# Side-chain swaps in a minibinder against a DUF5615 protein

An arginine stands out in the binding site of the target, a bacterial DUF5615 domain-containing protein. It sits on a helix, and the starting design, an 82-residue minibinder, surrounds it with aspartate, tyrosine and glutamine. All structures and binding effects here are computed, and none comes from experiment.

Target sequence: MRILLDECIDRRFAKDIEGHEVLTVPQAGWAGIKNGELLSRAQLQFDTFVTMDRNLAFQQNIRQFTIAVIVLHAATNRLKDLRPLLPKLQLLLSTAPKGQVSSVGLD

Starting binder: PRRMIRLLRRIDDDGGYLVIMFLSQYRRLMELRREGTRQGREDIRDAIDRFRRDAGMQIDDPEDREEFYRELREFVREFRSQ

The two are predicted to dock like this:
Amino acid sequence: MRILLDECIDRRFAKDIEGHEVLTVPQAGWAGIKNGELLSRAQLQFDTFVTMDRNLAFQQNIRQFTIAVIVLHAATNRLKDLRPLLPKLQLLLSTAPKGQVSSVGLD
Amino acid sequence: PRRMIRLLRRIDDDGGYLVIMFLSQYRRLMELRREGTRQGREDIRDAIDRFRRDAGMQIDDPEDREEFYRELREFVREFRSQ
Repeated sequence: MRILLDECIDRRFAKDIEGHEVLTVPQAGWAGIKNGELLSRAQLQFDTFVTMDRNLAFQQNIRQFTIAVIVLHAATNRLKDLRPLLPKLQLLLSTAPKGQVSSVGLD
Repeated sequence: PRRMIRLLRRIDDDGGYLVIMFLSQYRRLMELRREGTRQGREDIRDAIDRFRRDAGMQIDDPEDREEFYRELREFVREFRSQ
């Protein structure tokens, strides 16, 4: 899968993701580009967008895009708080449906 | 922007990622300044705040992080004077 990580996510978390091609928004050259325009660009080159922006689904009609969106729910965007989500994220990356928002968090 | 780039290259030994972040943001900051609008000035402030948070989070050494904050403050002063 081709995975795009939002710019708020620590780049070292990208290295922890295995079995996929992973880029961050700054590496794609899209730093600072917001939500709707970002998804419009990303859907052409990526299968899944991973973010911590919980408001994305309320702001955008995700169904119109051909990219899956995964929202990470962690206390902070620091690596120590992201890494515990990795097992659930790894499972979801294989099955997340395009045009929908899926969530990953600790229970 | 040359002092910030030199600093980030020294701090970041992971393929120059922090430099990539900075240059991507710097390009956007110049576009917003060129517009010259009130909304553009607010967007510049927001982008700088986000960059400070997102890049600072990825600098583990406290001395390097403080040097980054100092250099960023100087960069902002110089950027706004132009």

The arginine is target Arg11, which faces the binder loop carrying Asp12 and Asp14. Binder helix 2 lies along the target from Thr24 to Gly32, and helix 3 passes target Glu7, Asp10 and Asn77. Each variant carries one swap and is compared with the template, the best design up to that point.

1. I20W replaces binder Ile20, which rests against target Pro26 from helix 2. In this mutant, predicted target binding is diminished. The variant has no reliable pose, so its contacts are unknown; the large indole ring may fit poorly in the space isoleucine occupies.

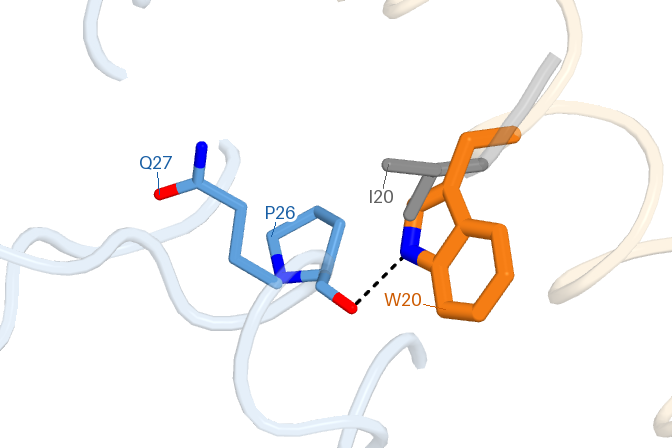
I20W beside target Pro26 and Gln27, with the old side chain in gray, the new one in orange and target residues in blue. Dashes in these pictures mark polar contacts in a single prediction; the description keeps to bonds found in a majority of the models.

2. D12Q changes binder Asp12, a loop residue salt-bridged to target Arg11. Once D12Q is made, the binder is predicted to grip the target far more loosely than the template does. No dependable placement emerges. Glutamine both removes the charge and lengthens the side chain, so the lost salt bridge need not be the cause.

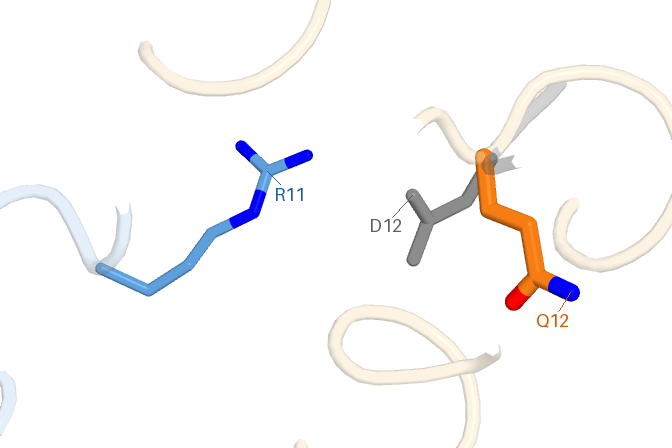
D12Q near target Arg11, with the variant laid onto the template's pose.

3. Y17F removes the hydroxyl from binder Tyr17, a helix 2 residue that lies against target Arg11, Thr24, Pro26 and Gln27 and hydrogen-bonds to Thr24. For Y17F, the computed binding verdict is unfavorable. The bound arrangement becomes uncertain. Since phenylalanine keeps the ring, the hydroxyl and its bond to Thr24 probably help seat the helix.

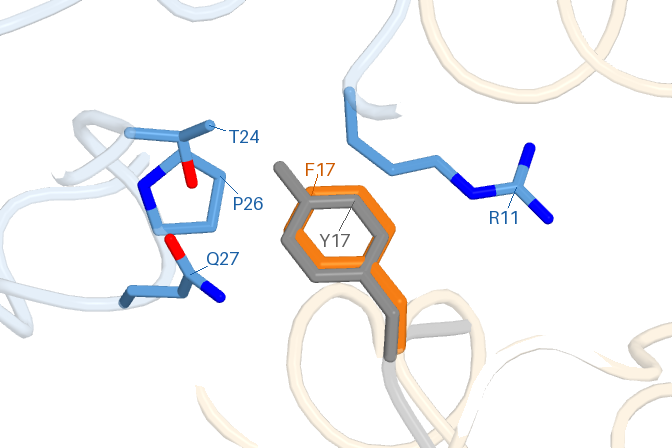
Y17F among target Arg11, Thr24, Pro26 and Gln27.

4. D14L replaces binder Asp14, which leans on target Arg11 from the loop and forms salt bridges with Arg11 and Lys15. The mutant's modelled binding is greatly diminished. It cannot be placed on the target with confidence. A hydrocarbon side chain presumably suits this positively charged patch much less well than a carboxylate.

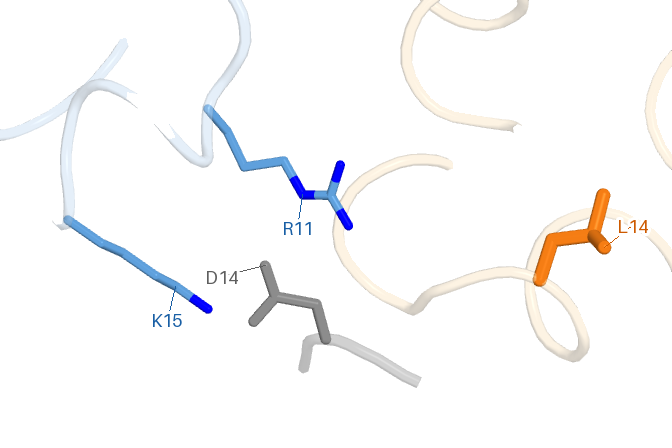
D14L near target Arg11 and Lys15, with the variant superimposed on the template's pose.

5. D54N turns binder Asp54, which sits on helix 3 close to the likewise negative target Glu7, into an amide. With D54N in place, the binder is expected to hold the target far more tightly than the template does. Asn54 nestles against target Glu7 and Cys8. Binder Arg28 gains contact with target Ile33, and binder Met57 trades target Arg78 for Ile9. The likely benefit is relief of charge repulsion with almost no change in shape. This variant becomes the template.

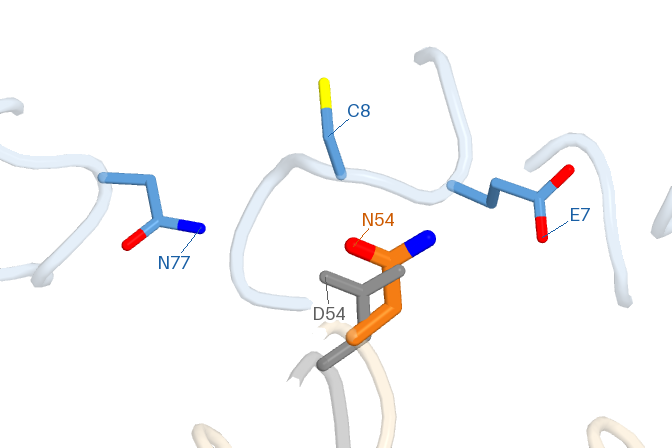
D54N with target Glu7, Cys8 and Asn77.

6. Q25A shortens binder Gln25 on helix 2, which in the new template lies against target Ala31. The predicted binding verdict on Q25A is neutral. Ala25 only grazes Ala31. Binder Asn54 gains a hydrogen bond to target Glu7, while binder Met57 leaves target Ile9 and binder Gln58 loses its bond to the target Arg11 backbone. Gln25 seems to contribute little, and the template stays as it is.

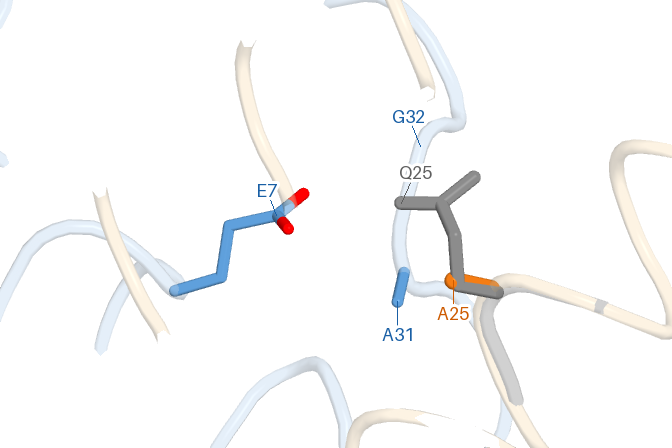
Q25A with target Glu7, Ala31 and Gly32.

7. I20L exchanges binder Ile20, now in contact with target Gln27, for its isomer. Computed target binding is diminished in this mutant. Leu20 reaches both Pro26 and Gln27, but binder Ser24 loses its contact with target Pro26 and its bond to the Trp30 backbone, and binder Arg28 leaves target Ile33. Moving the side chain's branch point may disturb how the rest of helix 2 sits.

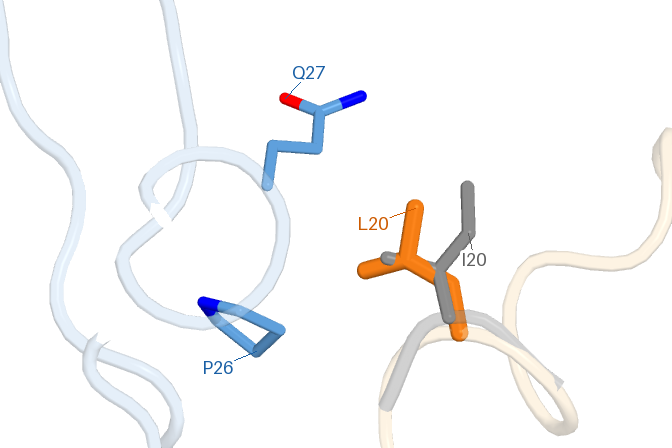
I20L beside target Pro26 and Gln27.

8. Q25M puts a nonpolar side chain of similar length in place of binder Gln25, which touches target Ala31. After this swap, the binder is predicted to grip about as tightly as the template. Met25 hardly meets Ala31. Binder Arg50 gains a salt bridge to target Glu7, but binder Arg28 nears the like-charged target Arg41, and binder Met57 leaves target Ile9 and Asp10. These shifts may offset each other, and the swap is not kept.

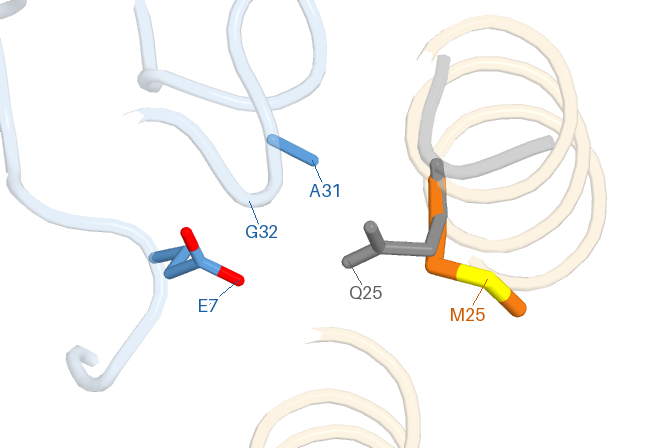
Q25M near target Glu7, Ala31 and Gly32.

9. R27L replaces binder Arg27, a helix 2 residue that just brushes target Gly29. Looking at R27L, the modelled binding verdict is unfavorable. Leu27 makes no lasting target contact. Binder Arg28 leaves target Gly32 and approaches Arg41, binder Met57 leaves target Ile9, and binder Asp60 gains a salt bridge to target Arg78. The faint contact at position 27 does not explain the result, so the effect may be indirect.

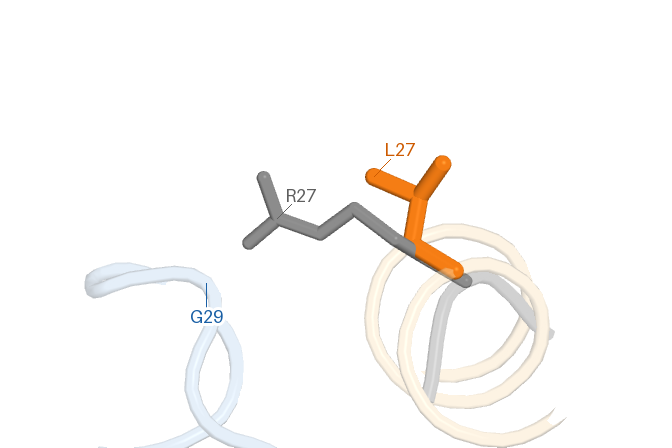
R27L beside target Gly29.

10. R28V shortens binder Arg28, which extends from helix 2 across target Gly32 and Ile33. The mutant shows sharply diminished predicted binding. Val28 only skims target Ala31, Gly32 and Ile33. Valine is probably too short to cover this loop, although the lost charge may also matter.

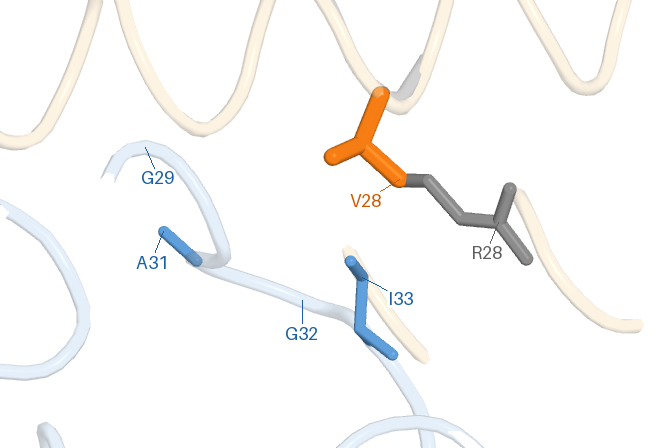
R28V with target Gly29, Ala31, Gly32 and Ile33.

11. S24F replaces binder Ser24 on helix 2, which touches target Pro26 and Gly29 and hydrogen-bonds to the backbone of Gly29, Trp30 and Ala31. Once S24F is made, the expected grip is much looser than the template's. Phe24 retains only a contact with Gly29, and binder Arg28 comes away from target Gly32 and Ile33. This loop appears to need a small hydroxyl tucked against its backbone, a role that a phenyl ring cannot fill.

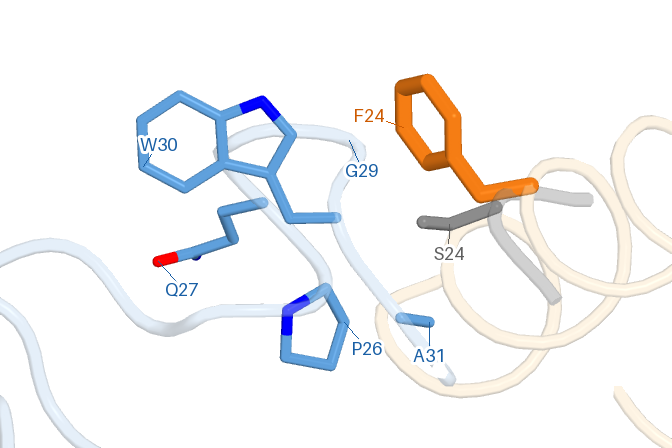
S24F among target Pro26, Gln27, Gly29, Trp30 and Ala31.

12. Q58W changes binder Gln58 on helix 3, which rests on target Asp10 and hydrogen-bonds to the backbone and side chain of Arg11. The computed binding verdict for Q58W is strongly unfavorable. Trp58 lies against target Ile9 and Asp10 without bonding to Arg11. Binder Met57 loses its own contacts with Ile9 and Asp10, and binder Arg28 leaves target Gly32. The ring likely displaces its neighbor while giving up the amide's hydrogen bonds.

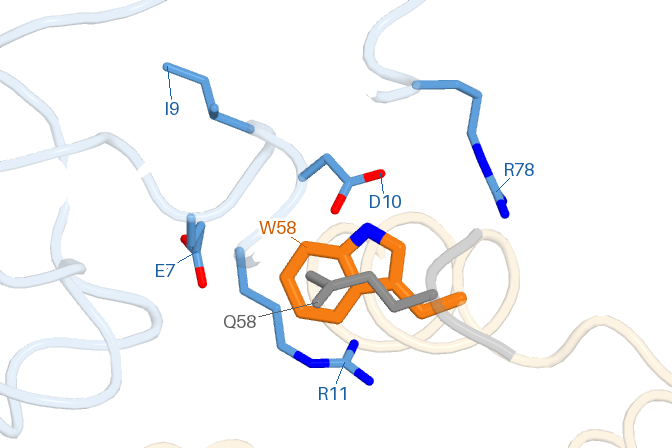
Q58W with target Glu7, Ile9, Asp10, Arg11 and Arg78.

13. D46E lengthens binder Asp46, a helix 3 residue that scarcely reaches target Lys34. In this mutant, predicted binding is preserved. Glu46 forms a salt bridge with Lys34, while binder Arg50 loses a hydrogen bond to the target Gly32 backbone. The exchange is plausibly about even, and the template keeps Asp46.

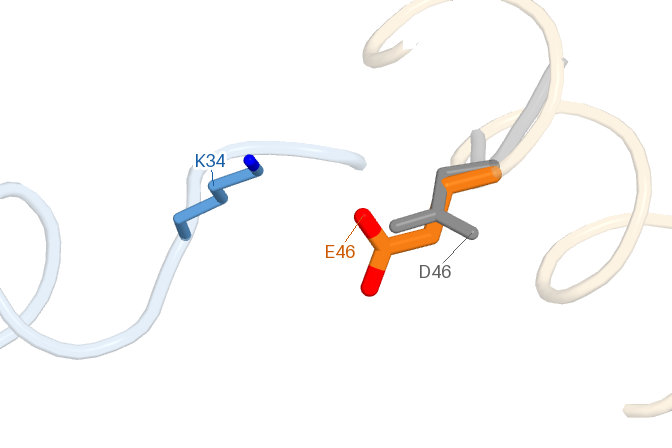
D46E beside target Lys34.

14. I20M gives binder position 20, where isoleucine contacts target Gln27, a flexible unbranched side chain. With I20M made, the binder is modelled as holding the target more loosely than the template does. Met20 meets Pro26 and Gln27, but binder Ser24 loses contact with target Pro26 and Gly29 and its bond to the Trp30 backbone. As with leucine, extra contact here seems to come at the serine's expense.

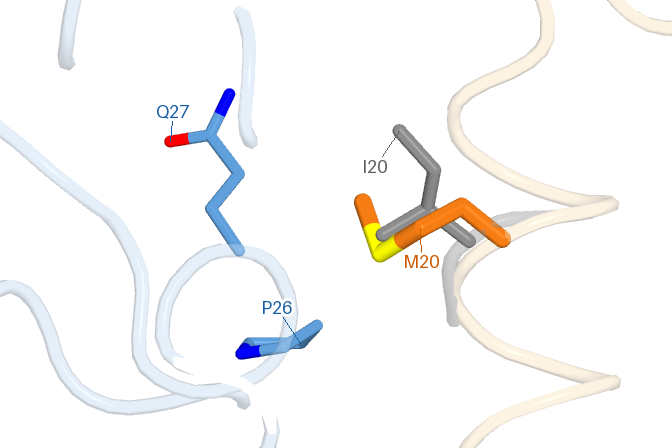
I20M near target Pro26 and Gln27.

15. N54K introduces a positive charge at binder Asn54, which lies against target Glu7 and Cys8. For N54K, the predicted binding verdict is strongly unfavorable. No trustworthy pose results. Although lysine could in principle pair with Glu7, its length may be hard to accommodate, which suggests that this spot prefers a compact neutral residue.

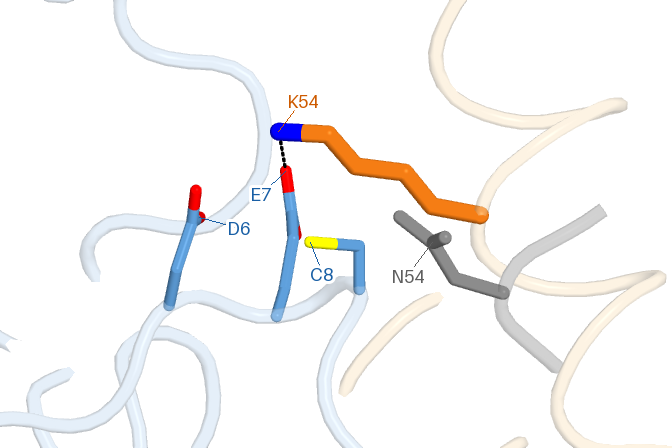
N54K with target Asp6, Glu7 and Cys8.

16. Q25H places an imidazole at binder Gln25, next to target Ala31. The mutant's computed binding is preserved. His25 keeps the Ala31 contact and hydrogen-bonds to target Glu7. Binder Arg50 settles against target Gly32, binder Arg28 nears target Arg41, and binder Met57 leaves target Ile9. The new bond apparently brings little net benefit, and the swap is not carried forward.

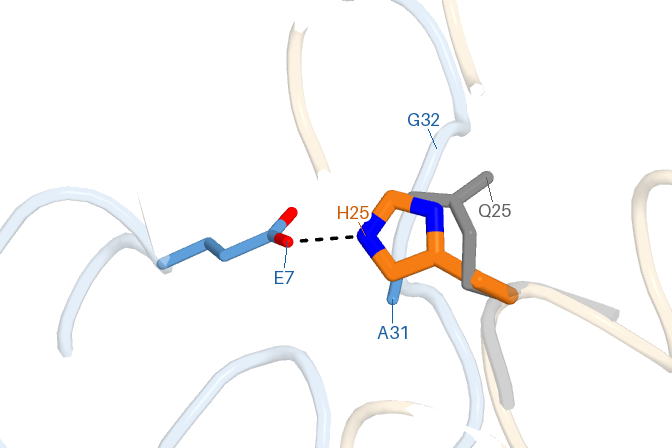
Q25H beside target Glu7, Ala31 and Gly32.

17. Q25F replaces the same binder glutamine, resting on target Ala31, with a hydrophobic ring. Once Q25F is made, the binder is expected to grip about as tightly as the template does. Phe25 makes only glancing contact with Ala31. Binder Arg50 meets target Gly32, binder Asp60 pairs with target Arg78, and binder Arg28 again nears target Arg41. Position 25 is probably too peripheral for its chemistry to matter much, and the template is unchanged.

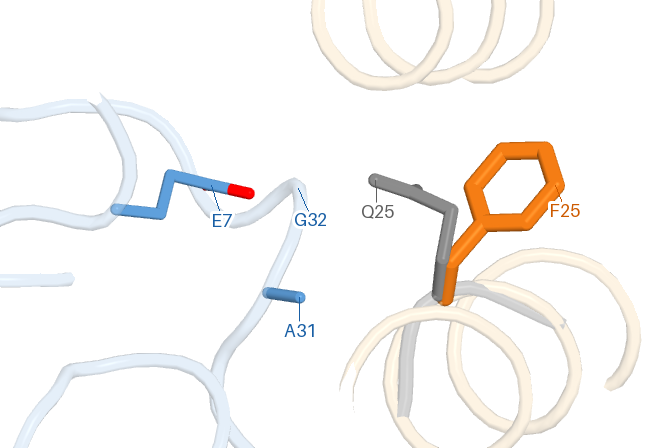
Q25F with target Glu7, Ala31 and Gly32.

18. M21F replaces binder Met21, which contacts target Pro26 from helix 2. Looking at M21F, the modelled binding verdict is strongly favorable. Phe21 spans target Glu7, Pro26 and Ala31, and binder Arg50 gains a salt bridge to Glu7, although binder Arg28 draws near target Arg41. The broad, rigid ring likely fills the space between these target segments better than methionine does. This variant, which also carries D54N, becomes the template.

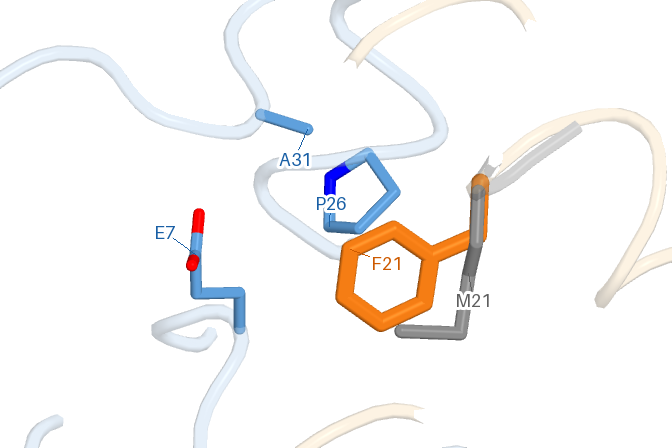
M21F among target Glu7, Pro26 and Ala31.

19. D12T puts a short neutral side chain at binder Asp12, the loop residue salt-bridged to target Arg11. Predicted target binding is preserved in this mutant. Thr12 has no persistent target contact. The salt bridges from binder Asp14 to target Lys15 and from binder Arg50 to target Glu7 also disappear, as does binder Met57's contact with target Asp10. These losses do not explain the even result. Beside D12Q, it hints that shortness matters more than charge here, though the templates differ. The swap is not kept.

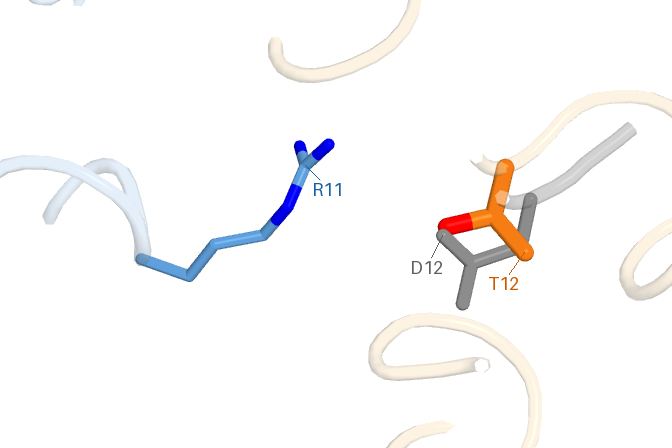
D12T beside target Arg11.

The best design overall is variant 18, carrying D54N and M21F. Its interface is modelled with confidence, and its predicted binding is far better than that of the starting design.

Final binder: PRRMIRLLRRIDDDGGYLVIFFLSQYRRLMELRREGTRQGREDIRDAIDRFRRNAGMQIDDPEDREEFYRELREFVREFRSQ

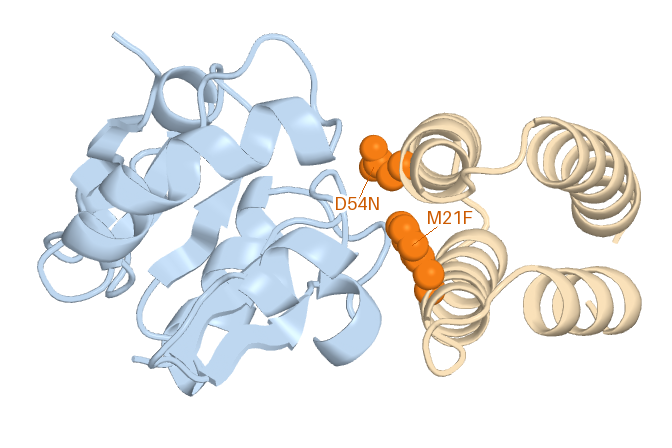
The whole final complex, with the target in pale blue, the binder in pale orange and the side chains changed by M21F and D54N as orange spheres.

The predictions favor a binder whose helix 2 closely follows the target from Thr24 to Ile33. That means tyrosine with its hydroxyl at position 17, an aromatic ring at 21 reaching target Glu7, Pro26 and Ala31, a small backbone-bonding serine at 24, and a long arginine at 28 across target Gly32 and Ile33. On helix 3 they favor neutral amides, with Asn54 beside target Glu7 and Gln58 bonded to target Arg11. In the binder loop they favor an acid at 14, facing target Arg11 and Lys15.

Binder Ile20 and Arg27 are best retained despite their sparse contacts, since every replacement tried lowers predicted binding. Position 25 tolerates varied side chains, position 46 accepts either acid, and position 12 accepts threonine in the final design. The predictions argue against aspartate or lysine at 54, bulky rings at 20, 24 or 58, leucine at 14, valine at 28 and glutamine at 12. An added salt bridge or hydrogen bond is not always enough: the large predicted gains against this target come from removing a like charge beside Glu7 and from fuller packing next to Pro26.